The target was the inner kinetochore subunit NKP2 from Kluyveromyces.

Target sequence: MLHEVLYKHLDGILVSRLYTEDQFVDLFSRTIPESNTVIASQLYKSYEENDQRIIEKIDKLIDNKLSLIRVELEREQIEDSISLEEVNKLLHSIDDMLQQHLNQLNIELDNKNTKLLKYAMELSDIEAIDTSMYDNVAKLITDMETNQPSS

Starting minibinder: DSKETQLVMAFLEELKPEKLKSMRGVNYDFMSSIDDFSDEQKKLAKEFLGMLEEVFLEKFEELQVFVKDMLEEEENS

Modelled complex:
Amino acid sequence: MLHEVLYKHLDGILVSRLYTEDQFVDLFSRTIPESNTVIASQLYKSYEENDQRIIEKIDKLIDNKLSLIRVELEREQIEDSISLEEVNKLLHSIDDMLQQHLNQLNIELDNKNTKLLKYAMELSDIEAIDTSMYDNVAKLITDMETNQPSS
Amino acid sequence: DSKETQLVMAFLEELKPEKLKSMRGVNYDFMSSIDDFSDEQKKLAKEFLGMLEEVFLEKFEELQVFVKDMLEEEENS
């Protein structure tokens, strides 16, 4: 099912779902020596809270967008129990909700693009730092994926 | 492409910057909270947070490819 596949892969992109707290704290402590686990745990909980907010947004979007797509895909299997007239009315109502959601997202996107332009200007001062950091991060990611930090 | 494929891929294209913004917000707040870290520790912390963003971007691209391939296969069958 499309829903199950998307949820499974979306869980793979959230920090709180990709790592357990113990794995995250271990990775943090290996990367930043002499830091304490309390700070690492606090960072993980901040990601967990924001990831939960993202999951709630995904749930709403899936209920409104992907559930509508799934209903359309399943209508061939339900034709015996629901008339074509009822399905058409449902699809029209669904289109109305999608249009309202797209309009709302476009407004939010415009607002965020304005903010992103501000942040991009501020972040350009940081890009020189990112070059040297990229080499260290790429090496660390490779070590994580090949070595698995359990022993 | 079908209306379904366009809606799903548009959803993913909207989700990507939303998640990235969330991560960058957490990262900014965290860097502001570690004033007592040494300059070297702050450098390493920033590198660690950058790694998390790069892992996200790589995994999200894999998701986009997988979903697009799956939807295109359904259209052809």

All structures and changes in binding described here were predicted by computation, and none was checked by experiment.

## Candidate 1: K19A, E47F and E54L

In the binder's first helix, K19 rested against target L14 and formed a salt bridge with target D51. In its second helix, E47 touched target M133, while E54 had no steady partner.

With all three edits, predicted affinity was higher, and this became the best design so far. A19 lay against target I54, F47 grazed target T31, and L54 made no lasting contact. Replacing charges with nonpolar groups may have suited this greasy surface, but the gain could not be assigned to any one edit.

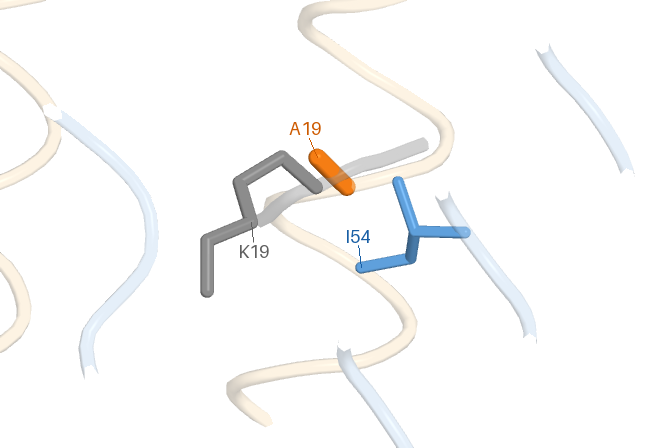
K19A beside target I54, with the old side chain in gray, the new one in orange and target residues in blue, as in all the close-ups. Throughout, dashed lines are the polar contacts of just the one model drawn; only those that persist from model to model count as bonds in the text.

## Candidate 2: L44D

Binder L44, in the second helix, leaned on I32 in a target loop. Changing it to aspartate left predicted affinity about the same, and the edit was not kept. D44 still touched I32, although a salt bridge from binder K3 to target E72 disappeared. Tolerance of a charge suggested that this position was partly exposed to water.

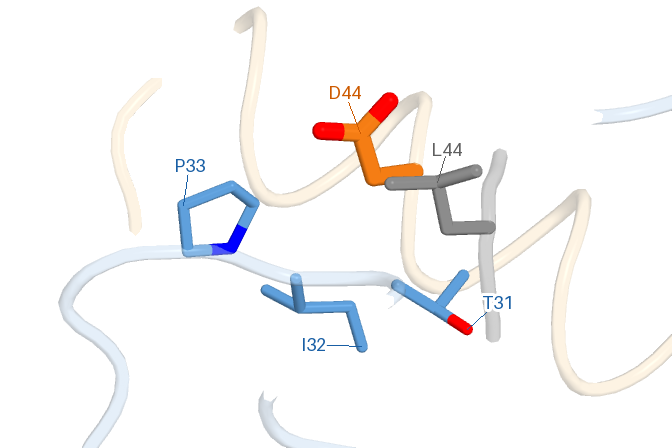
L44D with target T31, I32 and P33.

## Candidate 3: K59Y

Binder K59 lay against target I13 from the second helix. With tyrosine there, the modelled interface deteriorated, so lysine stayed. Y59 retained I13 and reached target L109, while binder K3 lost its bridge to target E72. That bridge had also vanished in candidate 2 without a penalty, so the contacts did not readily explain the decline.

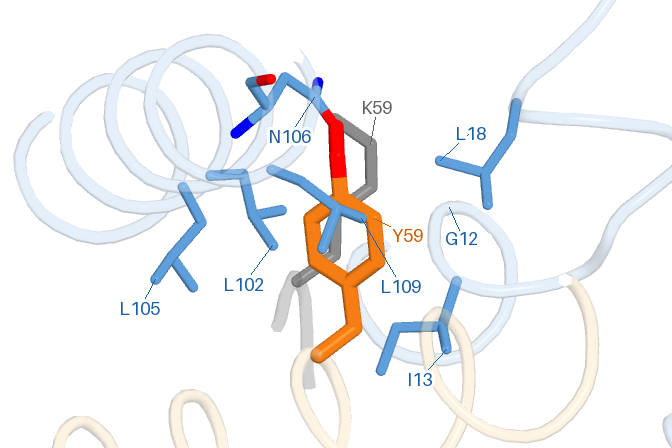
K59Y among target residues including I13, L18 and L109.

## Candidate 4: F30A

In the first helix, binder F30 nestled among target F28, I39 and L43. The alanine version was expected to be a weaker binder and was set aside. A30 only brushed L43, and the binder shifted, bringing its F60 and L63 against target L10. A methyl group probably could not fill the hydrophobic space that the ring had occupied.

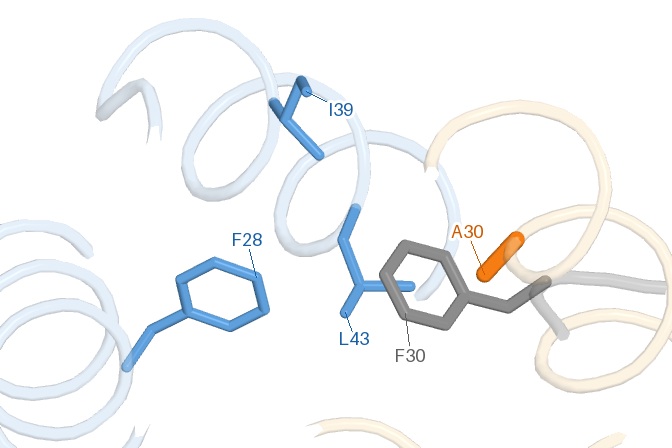
F30A with target F28, I39 and L43.

## Candidate 5: F48W

Binder F48, in the second helix, was surrounded by target F24, L27, F28, T31 and I32. Predicted affinity was lower with tryptophan, and the edit was dropped. W48 kept most of these neighbors, trading I32 for target L140, but the binder moved. Its L52 came away from target F24 and Y47, and its F66 from target H101. The larger ring seemed to crowd a site that phenylalanine already filled.

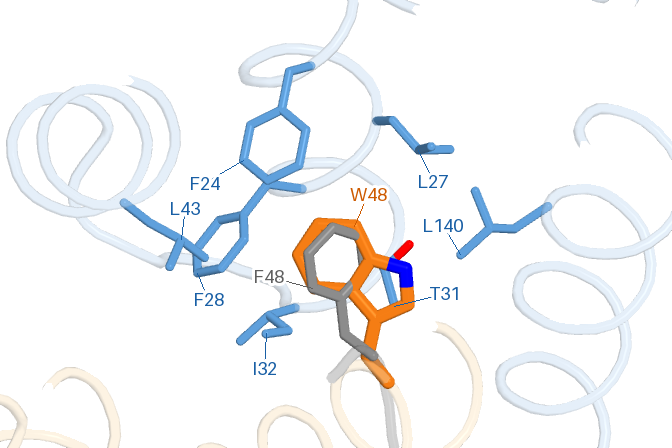
F48W with target F24, L27, F28, T31, I32, L43 and L140.

## Candidate 6: E58S

In the second helix, binder E58 sat near target E145, another negative charge. Serine made no appreciable difference to the modelled interface and was not adopted. S58 had no steady target contact. Any repulsion it relieved was probably mild, as is common when water screens surface charges.

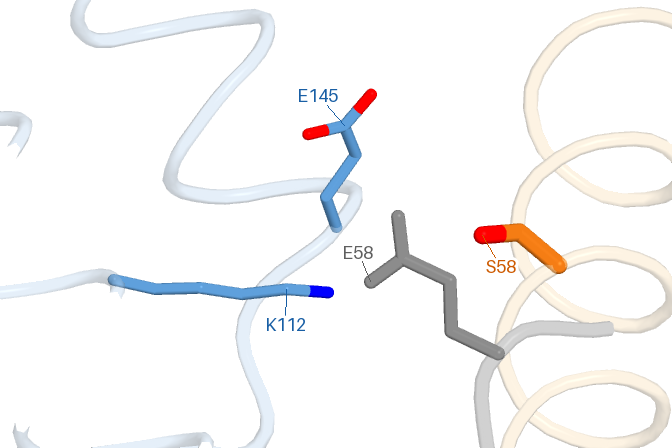
E58S with target K112 and E145.

## Candidate 7: E18Y

Binder E18, in the first helix, formed a salt bridge with target K57. The tyrosine version was expected to be a stronger binder and became the best design so far. Y18 lay against target I54 and K57. The binder shifted, losing the link from its K3 to target E72 and from its F66 to target H101. An aromatic ring can cover both an isoleucine and the hydrocarbon stem of a lysine, which may have been worth more than the charge pair.

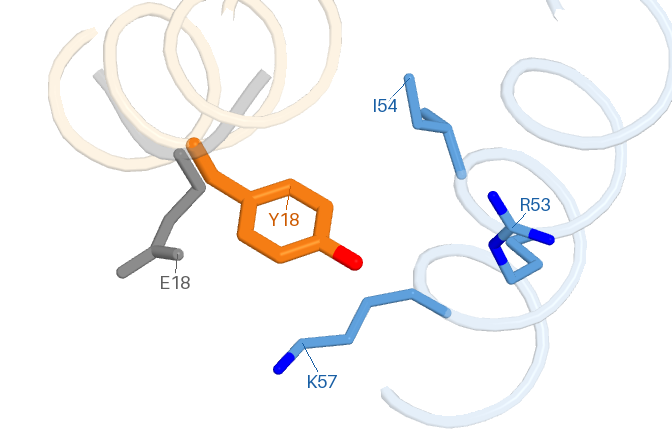
E18Y with target R53, I54 and K57.

## Candidate 8: A19M

Binder A19, introduced in candidate 1, now only grazed target I54. With methionine in its place, the modelled interface improved greatly, making this the best design so far.

M19 reached target L10, L14 and I58. As the binder resettled, its K3 and E4 met target L73, its Y18 moved from target K57 to L61, and its L15 left target I58. The long, flexible side chain probably filled a hydrophobic recess beyond alanine's reach, without bringing in a charge as the original lysine had.

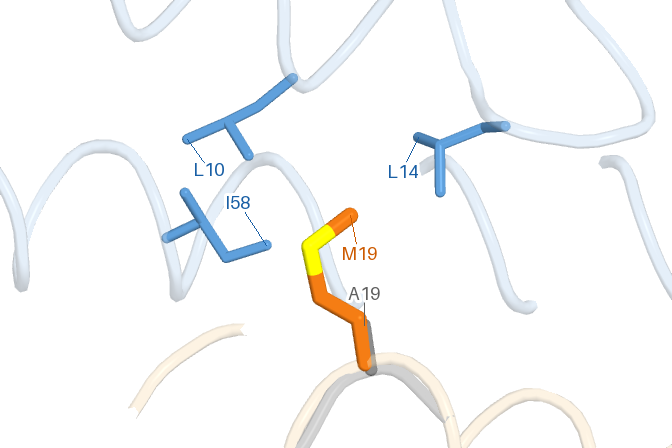
A19M with target L10, L14 and I58.

## Candidate 9: F60M

From the second helix, binder F60 covered target L10 and I13. Predicted affinity was essentially unchanged with methionine, so phenylalanine remained. M60 held both contacts, and binder L15 regained target I58. A long nonpolar side chain apparently served as well as a ring here.

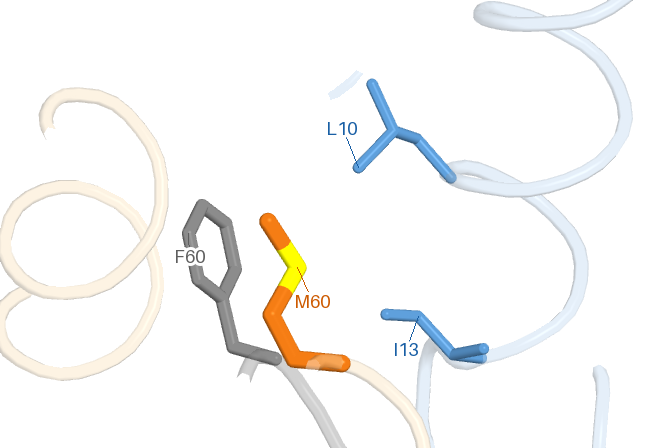
F60M with target L10 and I13.

## Candidate 10: E13F, E14L and L71F

In the binder's first helix, E13 had no steady partner and E14 brushed target K65. Near the end of its second helix, L71 rested on target L2.

The combination was expected to be a much weaker binder and was discarded. The binder adopted a different pose, in which L14 grazed target I94 and L98 while F13 and F71 made no lasting contact. Extra hydrophobic surface may have encouraged this other arrangement, but no single edit could be blamed.

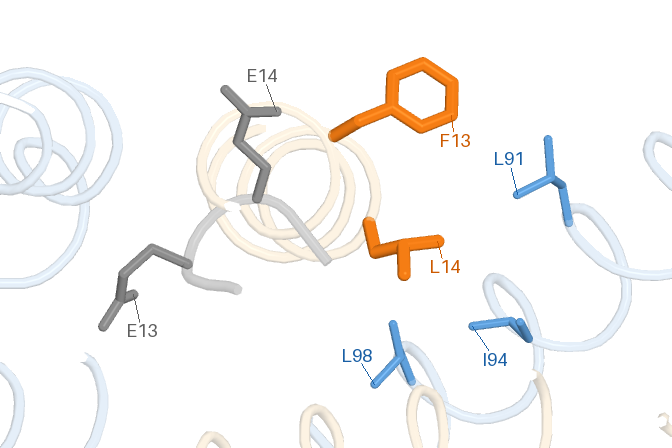
E14L and E13F with target L91, I94 and L98.

## Candidate 11: F60V

Binder F60, which spanned target L10 and I13, was next changed to valine. The modelled interface deteriorated sharply, and the edit was not kept. V60 touched only I13, and the binder shifted. Despite some new contacts, its M19 lost target L10, its Y18 lost target L61, and its K3 lost target L73. Since methionine had been tolerated, valine was probably too short, and its branched shape is also less suited to a helix.

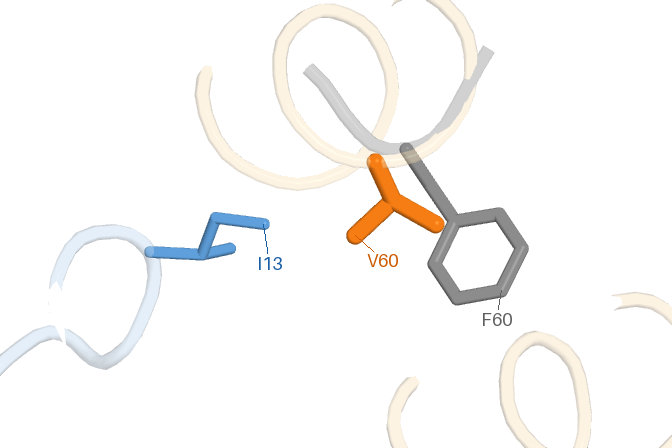
F60V beside target I13.

## Candidate 12: L63A

Binder L63, in the second helix, touched target H9 and L10. Trimming it to alanine left predicted affinity at a similar level, and the design stayed as it was. A63 merely skimmed H9, but binder L12 settled against target L6 and L10, and binder F47 against target T31. These contacts may have made up for the missing bulk.

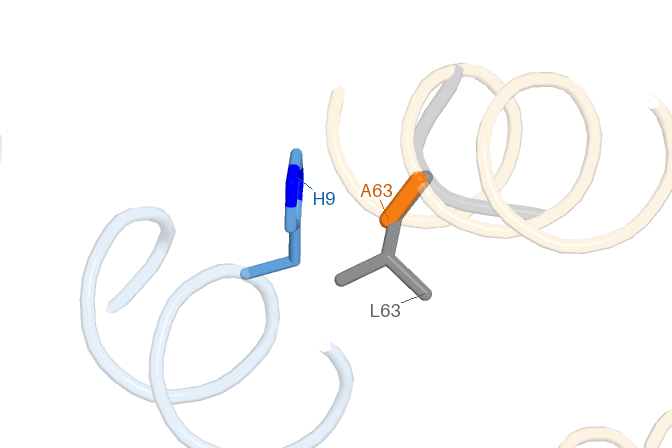
L63A beside target H9.

## Candidate 13: F66Y

Farther along the second helix, binder F66 rested against target H9. The tyrosine version was expected to bind about equally well and was not carried forward. Y66 kept the H9 contact, and binder F47 met target T31. The ring seemed to do the same job with or without a hydroxyl.

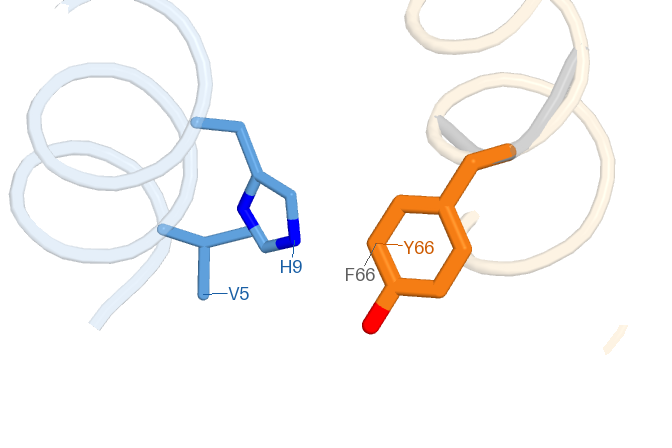
F66Y with target V5 and H9.

## Candidate 14: L52Q

In the second helix, binder L52 sat against the rings of target F24 and Y47. Predicted affinity was far lower with glutamine, so leucine stayed. Q52 made only glancing contacts with target V15, Y19, L27 and Y47, and the binder shifted, separating its Y18 from target L61. A polar amide probably paid a cost for leaving water that these mostly nonpolar surroundings could not repay.

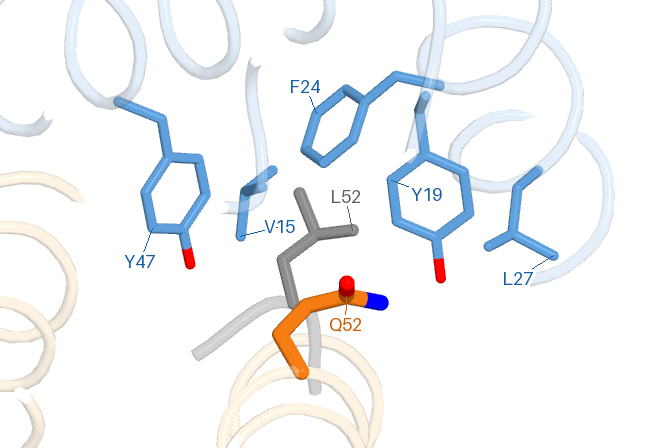
L52Q with target V15, Y19, F24, L27 and Y47.

## Candidate 15: Y28D

Binder Y28, in the first helix, had no steady contact with the target. The modelled interface held level with aspartate, and the edit was not adopted. D28 found no partner either, which likely explained why so large a chemical change mattered so little.

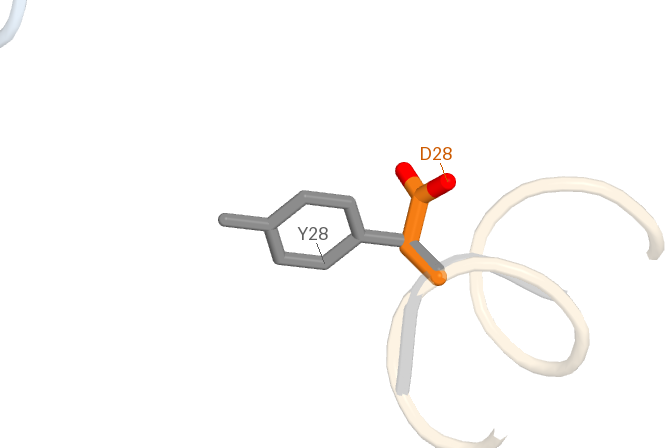
Y28D, with no target residue close enough to be drawn.

## Candidate 16: K3Q, F37L and Q41F

Binder K3, at the start of the first helix, touched target L73 and E76. F37, in the binder's loop, met target F28 and I39. Q41, in its second helix, lay against target I32 and hydrogen-bonded to the backbone of target P33.

Together the edits left predicted affinity roughly unchanged, and none was kept. Q3 retained L73, while L37 only grazed I39. F41 gave up the hydrogen bond but touched target F28, I32 and S35, and binder F47 met target T31. Gains and losses may have cancelled, though the separate effects were unknown.

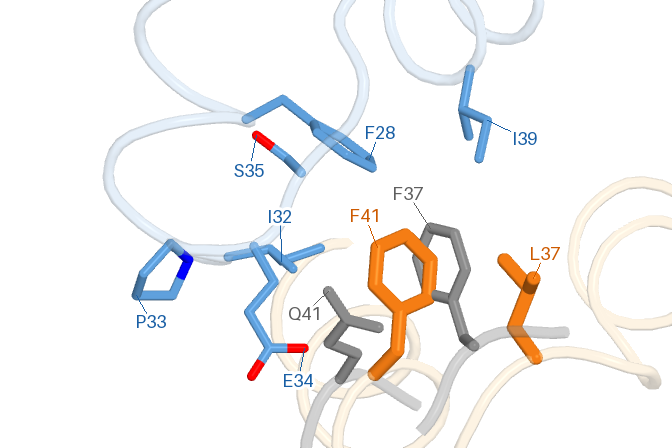
Q41F and F37L with target F28, I32, P33, E34, S35 and I39.

## Candidate 17: V67W

Late in the second helix, binder V67 touched target L6. The tryptophan version was expected to be a weaker binder and was set aside. W67 lay against target V5 instead, and the binder moved. Its V8 and F11 gained contacts, but its K3 and E4 left target L73 and its Y18 left target L61. The bulky ring probably did not fit valine's space.

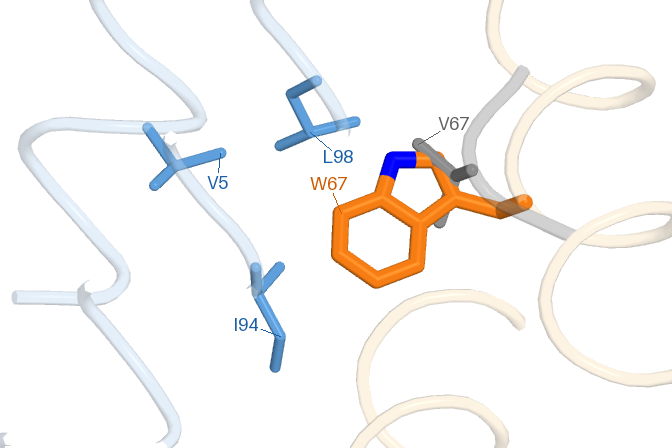
V67W with target V5, I94 and L98.

## Candidate 18: L12G

Binder L12, in the first helix, made only light contact with target L6. With glycine, the modelled interface deteriorated markedly, and the edit was dropped. G12 had no steady partner, and the binder shifted. New contacts formed along the first helix, but its E4 lost target L73, its Y18 lost target L61, and its M19 lost target L10. Glycine tends to destabilize helices, so the cause may have been lost structural support more than lost direct contact.

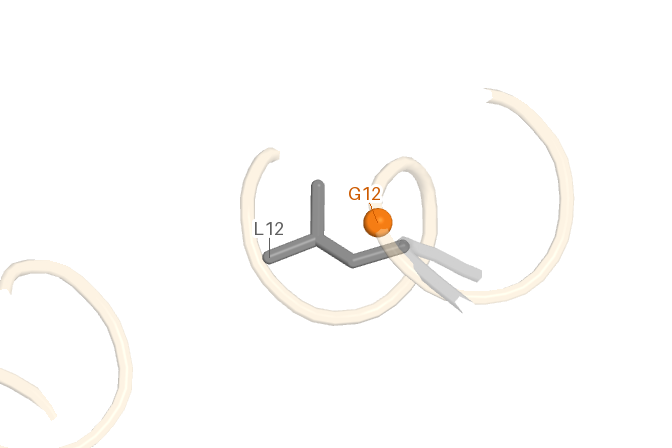
L12G, with no target residue near enough to be shown.

## What the predictions favored

The best design overall was candidate 8, carrying E18Y, K19M, E47F and E54L relative to the start. Its predicted affinity was far higher than the starting binder's, and its interface was modelled with confidence.

Final sequence: DSKETQLVMAFLEELKPYMLKSMRGVNYDFMSSIDDFSDEQKKLAKFFLGMLELVFLEKFEELQVFVKDMLEEEENS

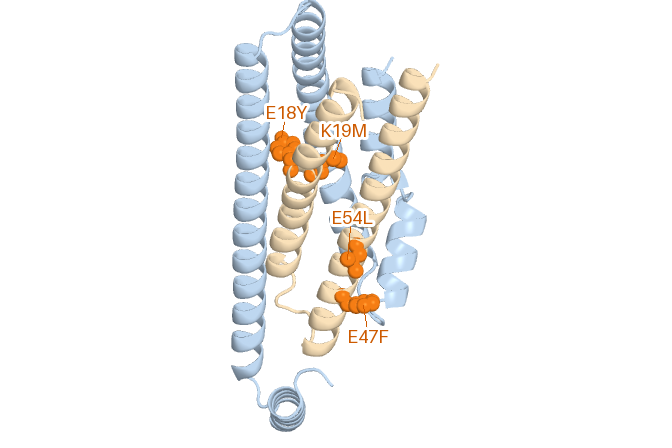
The final complex, with the target in pale blue, the binder in pale orange and the side chains that differ from the start as orange spheres.

The predictions favored a broad hydrophobic face, with each side chain sized to its site. On the binder's first helix, they favored a long nonpolar residue at 19 to reach target L10, L14 and I58, tyrosine at 18 against target I54 and L61, and the bulk of F30 against target F28, I39 and L43. On the second helix, they favored phenylalanine at 48 against target F24, L27, F28 and T31, leucine at 52 against target F24 and Y47, and phenylalanine or methionine at 60 across target L10 and I13. Hydrogen bonds from binder S22 to target N50 and from binder N27 to target Y47 accompanied this face, but were not tested.

Binder positions 28, 44, 58, 63 and 66 tolerated the edits tried, with no predicted gain. The predictions argued against shrinking binder residues 30 or 60, making 52 polar, placing glycine at 12, or introducing tryptophan at 48 or 67 or tyrosine at 59. Added bulk was favored where it appeared to fill open hydrophobic space, and disfavored where it appeared to push neighboring residues off the target.